# Tuning a minibinder against ribulose-phosphate 3-epimerase

The target is ribulose-phosphate 3-epimerase, a pentose phosphate pathway enzyme, from Mycoplasmatota.

Target sequence, possibly a single domain: MKYSQSLCALNLFKAEAQIDQLVHDGLEYIHLDLVDYHYAPSFGLNFQTIDYIINKYPELNYDIHAMVDDIEIYLPQIHKMKIQRVSFPMDKADVNLLNKLKKLYQPIQFGIMIEAHNLVDPELINACDFVVLMTIDKIGGTGVKLNPTLLDKVAQIRESKPQMMIISDGGLRVENAHLFKQVNVNVAVGGSIILNYPHEKYENFMDYWNNEVDLERD

Starting binder, 63 residues: GEEELERLIEELSDLYEEGADQEEFEDAFYEFKEEYEEYVEEDGENDRFFFLLNAAEHFLFNR

Computed backbone of the complex, before any changes:
């Protein structure tokens, strides 16, 4: 299970020093939240912030988690960036839209955000390149605790597409990281966990992640 | 200059982490903005300072 650092969970005035250290220690993934205030009354990133980070760290893997009403408004600008993955709300997606976006915006991989209220839809799953599974009951809050019953959706998603790439988002902490690994989440998004790992046992956060959370080193 | 911009970035970072009120953060933001505008007139644009200015502005108006 790979670790992805939420950019918006960092102090942006110190983010470069933190990312420099994480990259030196082996970070591979950064999770970028794009929030339209009309969709959710919460704090996100703007394009200037996203573009700066991507250009400074071009070797990292980026996904944009677009919590927006209309993803097509943003895609022309996103397509100019070196972004690997874009997800948007399941409530705003259909099979025809997903197929259209995959043709128009190559090589971007497209996925849906599955929220707590969403049911797994086999037709949508089969049209997706990946899924962002929300593991918290409500988006847009800070410090929201894991709802472990939402991890049950991993098996439901994989009934439709056994090899589906699943990114989990929300509630990851030192005390619950094993729950994400047990259900075989591919990438777990974290924020403050980089401050709370057992510093006495491990040299750095990526050492902790690779040697305690990701026990099966294949 | 560049030294003053770095000092103001550190101040904004400390205010962010302390949970400073809107007025206190806003005062520091406009000081940084003014210093950056002077920097641009003398030394030209700087991608890092522009990124941090945009980050501070976004935080200020979306608190």
């Amino acid at each position: 299970m790979k670790y992805s650092q939420s950019l918006c969970a960092l102090n942006l005035f110190k983010a470069e020093a933190q990312i420099d250290q994480l990259v030196h220690d082996g970070l591979e993934y950064i999770h970028l939240d794009l929030v339209d205030y009309h969709y959710a009354p919460s704090f996100g990133l703007n394009f200037q912030t996203i573009d700066y980070i991507i250009n400074k760290y071009p070797e990292l893997n980026y996904d944009i988690h677009a919590m927006v009403d209309d993803i097509e408004i943003y895609l022309p600008q996103i397509h100019k960036m070196k972004i690997q993955r874009v997800s948007f709300p399941m409530d705003k997606a259909d099979v025809n839209l997903l197929n259209k976006l995959k043709k128009l915006y190559q090589p971007i991989q497209f996925g849906i955000m599955i929220e707590a209220h969403n049911l797994v839809d086999p037709e949508l799953i089969n049209a997706c390149d990946f899924v962002v599974l929300m593991t918290i009951d409500k988006i847009g809050g800070t410090g929201v605790k894991l709802n472990p019953t939402l991890l049950d959706k991993v098996a439901q998603i994989r009934e439709s597409k056994p090899q589906m790439m699943i990114i989990s988002d929300g509630g990851l902490r030192v005390e619950n990281a094993h729950l994400f690994k047990q259900v075989n989440v591919n990438v777990a998004v974290g924020g403050s966990i980089i401050l709370n790992y057992p510093h006495e046992k491990y040299e750095n956060f990526m050492d902790y992640w690779n040697n305690e959370v990701d026990l099966e080193r294949d | 200059g560049e030294e003053e911009l770095e000092r103001l970035i550190e101040e904004l970072s400390d205010l962010y982490e302390e949970g400073a009120d809107q007025e206190e953060f806003e005062d520091a933001f406009y000081e940084f903005k003014e210093e950056y505008e002077e920097y641009v007139e003398e030394d030209g644009e700087n991608d890092r300072f522009f990124f941090l200015l945009n980050a501070a502005e976004h935080f200020l108006f979306n608190r």

The target's site combines two loop stretches, Leu10 to Lys14 and Ser42 to Asn46, with helical residues including Glu16, Thr49, Tyr52 and Ile53. The binder meets it mainly through helices 1 and 3.

Every structure and outcome here is computed, not measured. Each step mutates the incumbent, the best binder so far, and mutations carry forward only when the variant replaces it.

## Step 1: p.Phe61Ala

Is p.Phe61Ala worth making?

Result: Not for binding, where little change is expected, so the incumbent stays. On binder helix 3, Phe61 has no lasting target contact. Alanine touches target Phe43 and binder Phe50 reaches target Gln48, but neither addition brings a clear benefit.

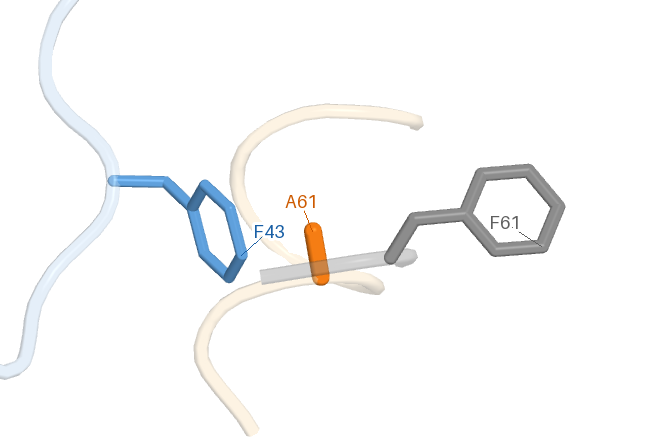
The p.Phe61Ala mutation near target Phe43, with the old side chain gray, the new one orange and target residues blue. These views use one predicted model apiece and draw its polar contacts as dashes; only those that persist from model to model count as bonds in the text.

## Step 2: p.Asn54Asp

How does p.Asn54Asp affect complex formation?

Result: Complex formation is predicted to be disfavored. This helix 3 residue trades contact with target Gln48 for a hydrogen bond to target Asn46. Partly shielding a charge from water may cost more than that bond repays.

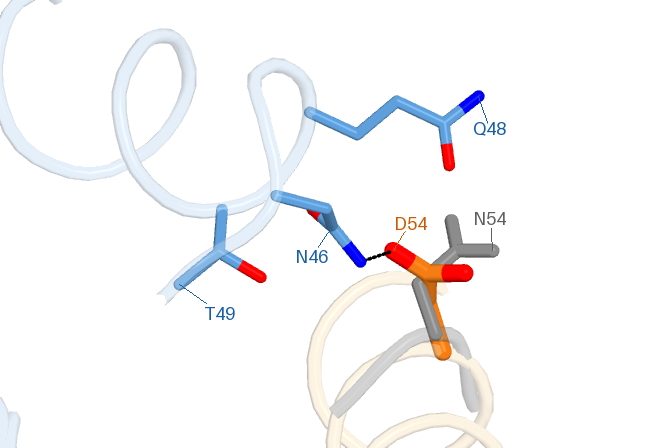
The p.Asn54Asp mutation with target Asn46, Gln48 and Thr49.

## Step 3: p.Arg48Trp + p.Ala56Val

Would p.Arg48Trp + p.Ala56Val compromise the binder's hold?

Result: Yes, severely, by prediction. On the incumbent's helix 3, Arg48 forms a salt bridge with target Glu16, and Ala56 rests against target Phe13. The variant cannot be placed reliably. Lost charge pairing or crowding could be responsible, but the mutations cannot be judged separately.

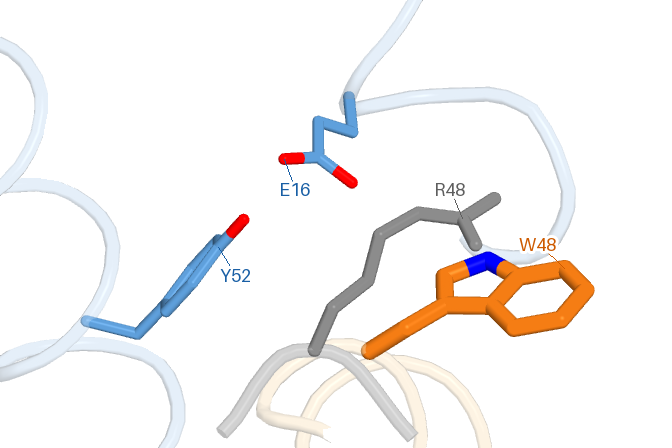
The p.Arg48Trp mutation with target Glu16 and Tyr52.

## Step 4: p.Arg48Tyr

Which binds more tightly, the p.Arg48Tyr variant or the incumbent?

Result: The incumbent is predicted to. Tyrosine still lies against target Glu16 but cannot form arginine's salt bridge, suggesting that positive charge matters here beyond simply filling space.

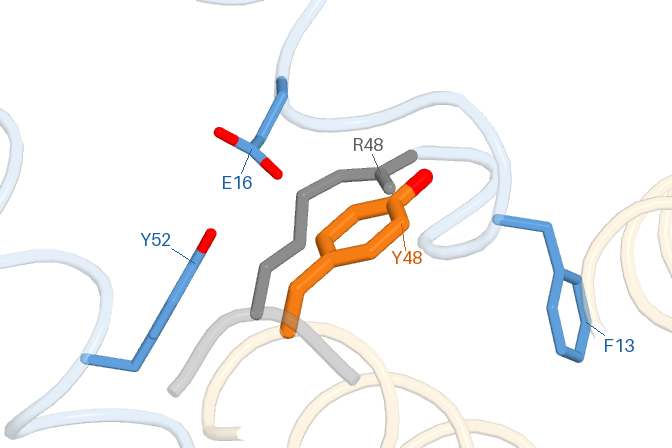
The p.Arg48Tyr mutation with target Phe13, Glu16 and Tyr52.

## Step 5: p.Ile9Met + p.Ser13Leu

Does p.Ile9Met + p.Ser13Leu gain or lose affinity?

Result: A large loss is predicted. On binder helix 1, Ile9 only grazes target Phe13, while Ser13 touches that ring and hydrogen-bonds to target Asn11. Leucine's side chain cannot make this bond, but with two mutations and no trustworthy bound structure, the cause stays uncertain.

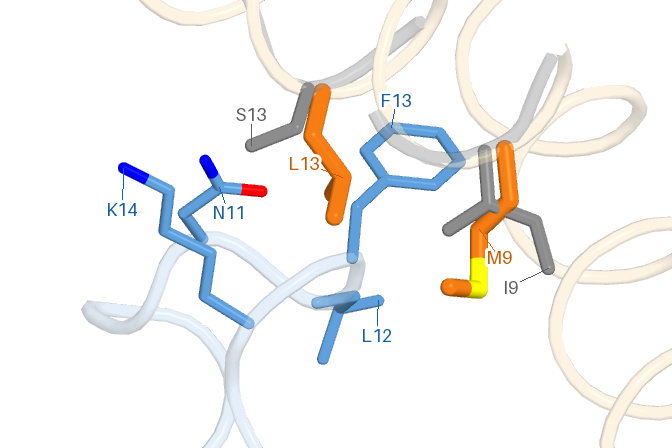
The p.Ile9Met + p.Ser13Leu variant overlaid on the incumbent's pose, with target Asn11, Leu12, Phe13 and Lys14.

## Step 6: p.Leu52Ile

Is p.Leu52Ile worth making?

Result: Probably, yes. A gain in binding is predicted, and the variant becomes the incumbent. Both side chains meet target Phe13 from helix 3. Binder Asn54 gains a backbone hydrogen bond to target Asn46, while binder Ser13 loses touch with target Phe13. Isoleucine branches nearer the backbone, which may seat the helix better.

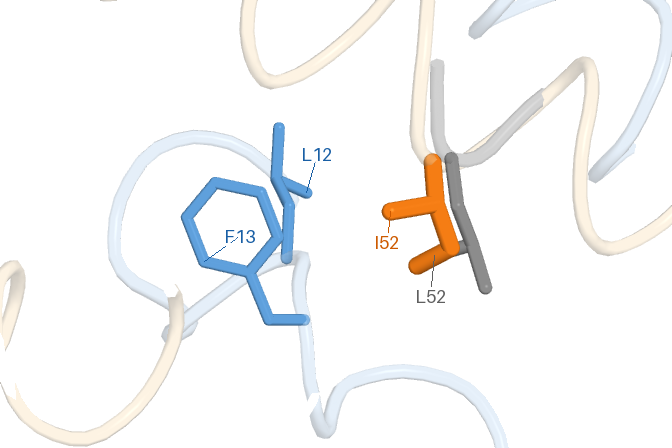
The p.Leu52Ile mutation with target Leu12 and Phe13.

## Step 7: p.Glu17Asp

What does p.Glu17Asp do to complex formation?

Result: It is predicted to leave it essentially unaffected. On helix 1, the shorter acid keeps the hydrogen bond to target Asn11 and the salt bridge to target Lys14. Binder Ser13 gains a backbone hydrogen bond to target Asn11 but leaves target Lys14, and binder Asn54 loses its backbone bond.

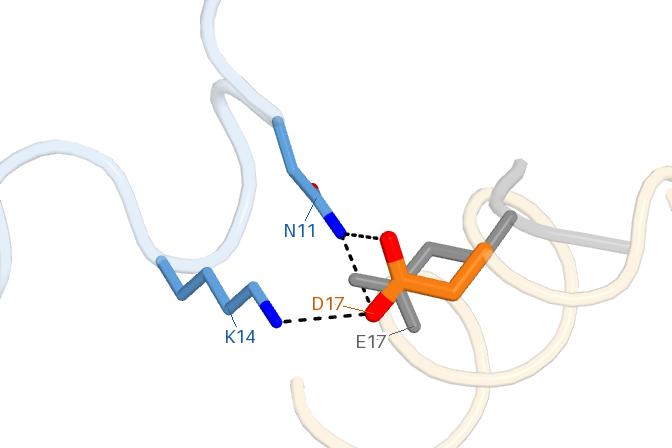
The p.Glu17Asp mutation with target Asn11 and Lys14.

## Step 8: p.Arg48Trp + p.Ala55Tyr

Would p.Arg48Trp + p.Ala55Tyr compromise the binder's hold?

Result: Yes, a far weaker hold is expected. No dependable bound arrangement emerges. Tryptophan cannot keep the salt bridge to target Glu16, and tyrosine may not fit where Ala55, on binder helix 3, meets target Leu12. Either could contribute.

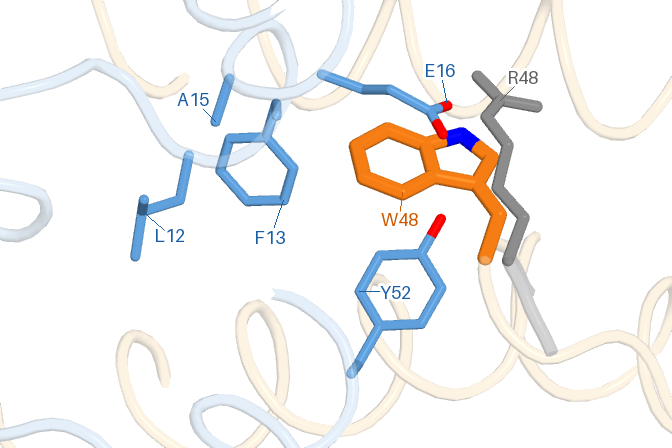
The p.Arg48Trp mutation with target Leu12, Phe13, Glu16 and Tyr52.

## Step 9: p.His58Tyr + p.Phe61His

Which binds more tightly, p.His58Tyr + p.Phe61His or the incumbent?

Result: The variant is predicted to, and both mutations carry forward. On binder helix 3, His58 touches target Phe43, Gly44 and Asn46, hydrogen-bonding to the glycine's backbone. Tyrosine gives up that bond and spans target Cys8, Leu12, Gly44 and Leu45, while binder His61 picks up target Phe43.

Binder Phe51 also gains target Leu12 and Ala15, binder Phe50 replaces Asn54 against target Gln48, and binder Asn54 loses its backbone bond. Broader nonpolar contact may explain the gain, though neither mutation can be credited alone.

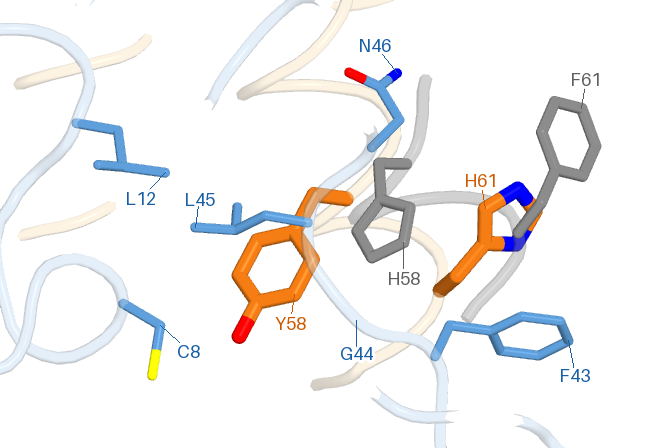
The p.His58Tyr + p.Phe61His mutations with target Cys8, Leu12 and Phe43 through Asn46.

## Step 10: p.Glu17Trp

Does p.Glu17Trp gain or lose affinity?

Result: It loses predicted affinity. Tryptophan leans against target Asn11 and Leu195 but gives up glutamate's hydrogen bond and salt bridge. Binder Glu10 now pairs with target Lys14, apparently without making up the difference.

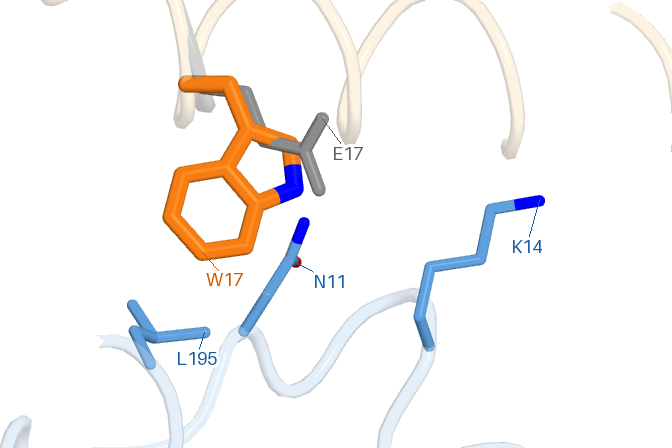
The p.Glu17Trp mutation with target Asn11, Lys14 and Leu195.

## Step 11: p.Phe51Val

Is p.Phe51Val worth making?

Result: Probably not; binding is predicted to fall sharply. From binder helix 3, Phe51 reaches target Leu12, Ala15, Thr49, Tyr52 and Ile53. Valine retains only target Thr49 and Tyr52, probably leaving this largely nonpolar patch underfilled, even though binder Ala55 gains contact with target Phe13.

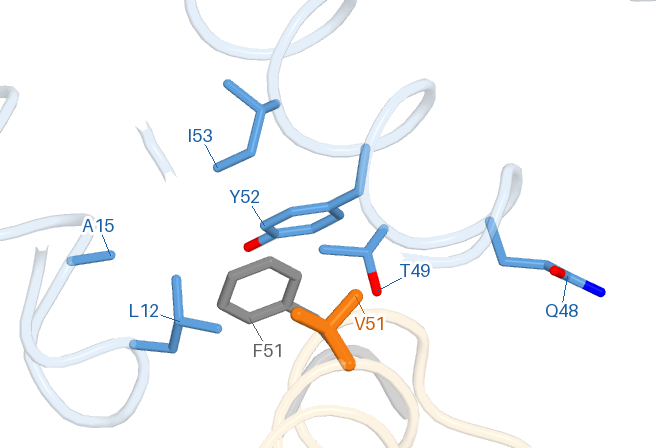
The p.Phe51Val mutation with target Leu12, Ala15, Thr49, Tyr52 and Ile53.

## Step 12: p.Asn54Pro

How does p.Asn54Pro affect complex formation?

Result: Complex formation is predicted to be strongly disfavored. Asparagine's hydrogen bond to target Asn46 gives way to contact with target Gln48. Binder Asp47 parts from target Tyr52, and binder Arg48 loses its salt bridge. Proline lacks a backbone amide hydrogen and may distort helix 3, which would explain these more distant losses.

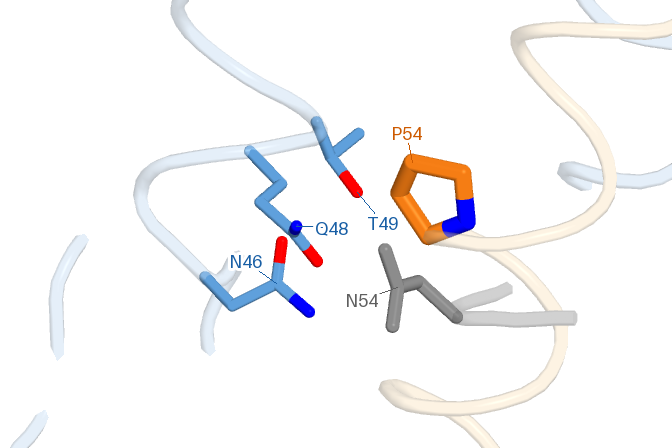
The p.Asn54Pro mutation with target Asn46, Gln48 and Thr49.

## Step 13: p.Asp27Glu

Would p.Asp27Glu compromise the binder's hold?

Result: Unlikely; the predicted hold stays about the same. The charge is preserved, and neither acid steadily engages the target from this helix 2 position.

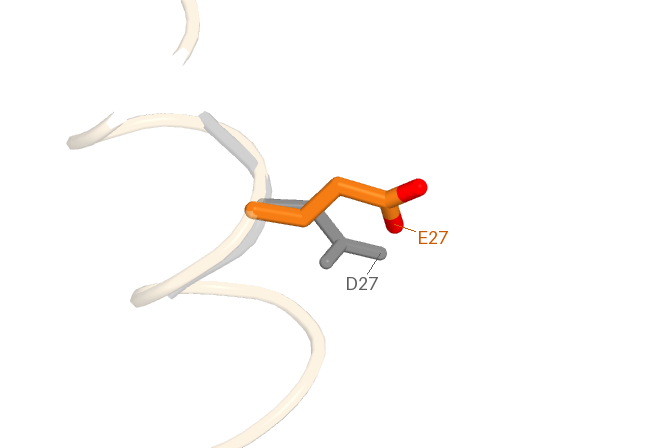
The p.Asp27Glu mutation, with no target residue near enough to draw.

## Step 14: p.Ser13Thr + p.Ile52Tyr

Which binds more tightly, p.Ser13Thr + p.Ile52Tyr or the incumbent?

Result: The incumbent, by a wide predicted margin. Threonine touches target Phe13 and Lys14 but lacks serine's hydrogen bond to target Asn11. Tyrosine stays against target Phe13 and adds a hydrogen bond to target Glu16. Despite new contacts elsewhere, binder Phe51 loses target Leu12 and Ala15. Added bulk at either position may shift the binder's seating.

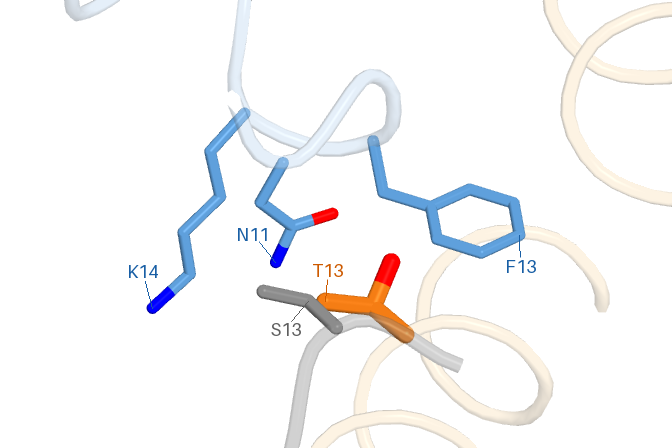
The p.Ser13Thr mutation with target Asn11, Phe13 and Lys14.

## Step 15: p.Phe59Thr

Does p.Phe59Thr gain or lose affinity?

Result: It gains predicted affinity and becomes the incumbent. On binder helix 3, Phe59 lies against target Leu12 and Phe13, whereas threonine merely brushes the latter. Binder Phe51 also loses target Leu12. These contacts do not explain the improvement.

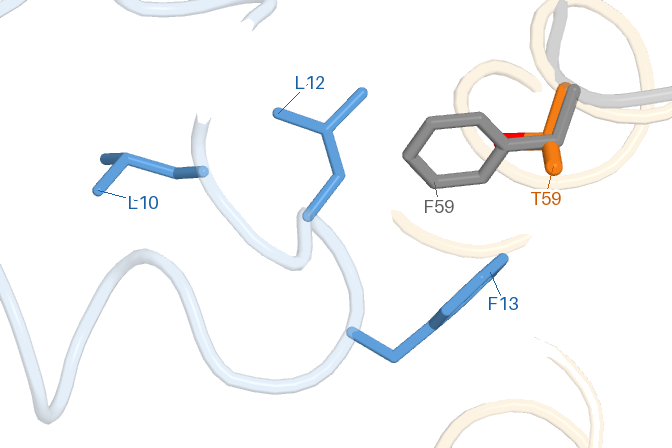
The p.Phe59Thr mutation with target Leu10, Leu12 and Phe13.

## Step 16: p.Arg48Leu + p.Ala55His

Is p.Arg48Leu + p.Ala55His worth making?

Result: Probably not; binding is predicted to fall steeply. The variant's position on the target is unresolved. Leucine has no charge to pair with target Glu16, and histidine may crowd target Leu12 where alanine fits, but their shares are unknown.

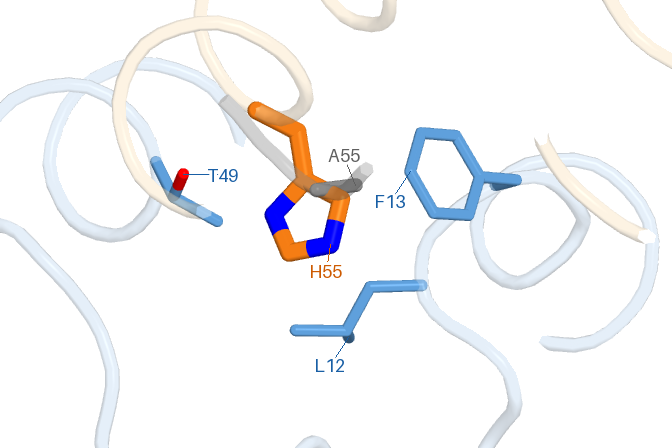
The p.Ala55His mutation with target Leu12, Phe13 and Thr49.

## Step 17: p.Glu17Asp

How does p.Glu17Asp affect complex formation in the current incumbent?

Result: Again, little effect is predicted, so glutamate stays. Both acids bond to target Asn11 and Lys14, suggesting that the carboxylate matters more than its reach. Binder Ser13 changes contacts as in step 7, and binder Phe51 loses target Ala15.

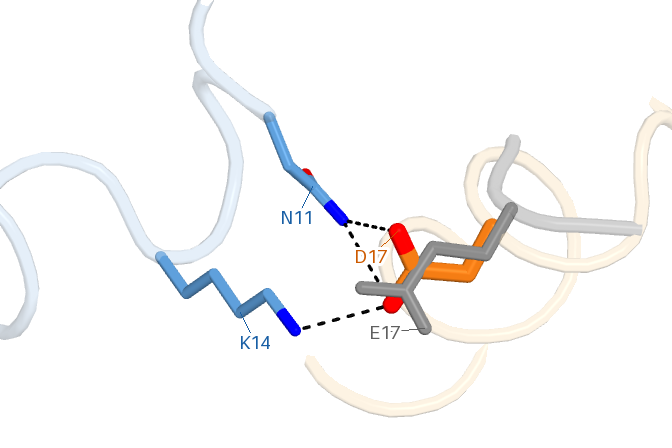
The p.Glu17Asp mutation with target Asn11 and Lys14.

## The resulting design

The best design carries p.Leu52Ile + p.His58Tyr + p.Phe59Thr + p.Phe61His. It is predicted to bind far better than the start, with a confidently modelled interface.

Final sequence: GEEELERLIEELSDLYEEGADQEEFEDAFYEFKEEYEEYVEEDGENDRFFFILNAAEYTLHNR

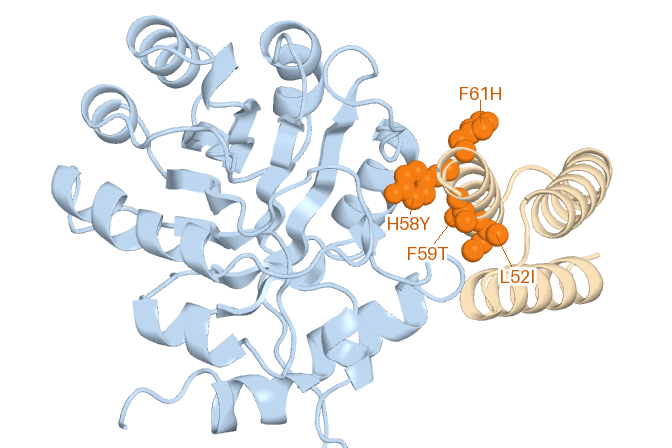
The final complex, with the target pale blue, the binder pale orange and the side chains that differ from the start as orange spheres.

## What this target wants

The predictions favor a nonpolar cradle for target Phe13, supplied by binder Leu12, Tyr16, Phe25, Ile52 and Ala56, with isoleucine preferred to leucine at 52. They favor a large ring at binder position 51, against target Thr49, Tyr52 and Ile53. Binder Tyr58 and His61, favored as a pair, cover the loop around target Phe43, aided by binder Asn62. At binder position 59, threonine is preferred to phenylalanine.

Among polar contacts, they favor binder Arg48 opposite target Glu16 and either acid at binder position 17 opposite target Asn11 and Lys14. The hydrogen bond from binder Ser13 may also help.

They argue against removing those charges, shrinking binder Phe51, or putting proline or aspartate at binder position 54. Extra bulk at binder positions 13, 52, 55 and 56 also looks risky, though that evidence comes only from paired mutations.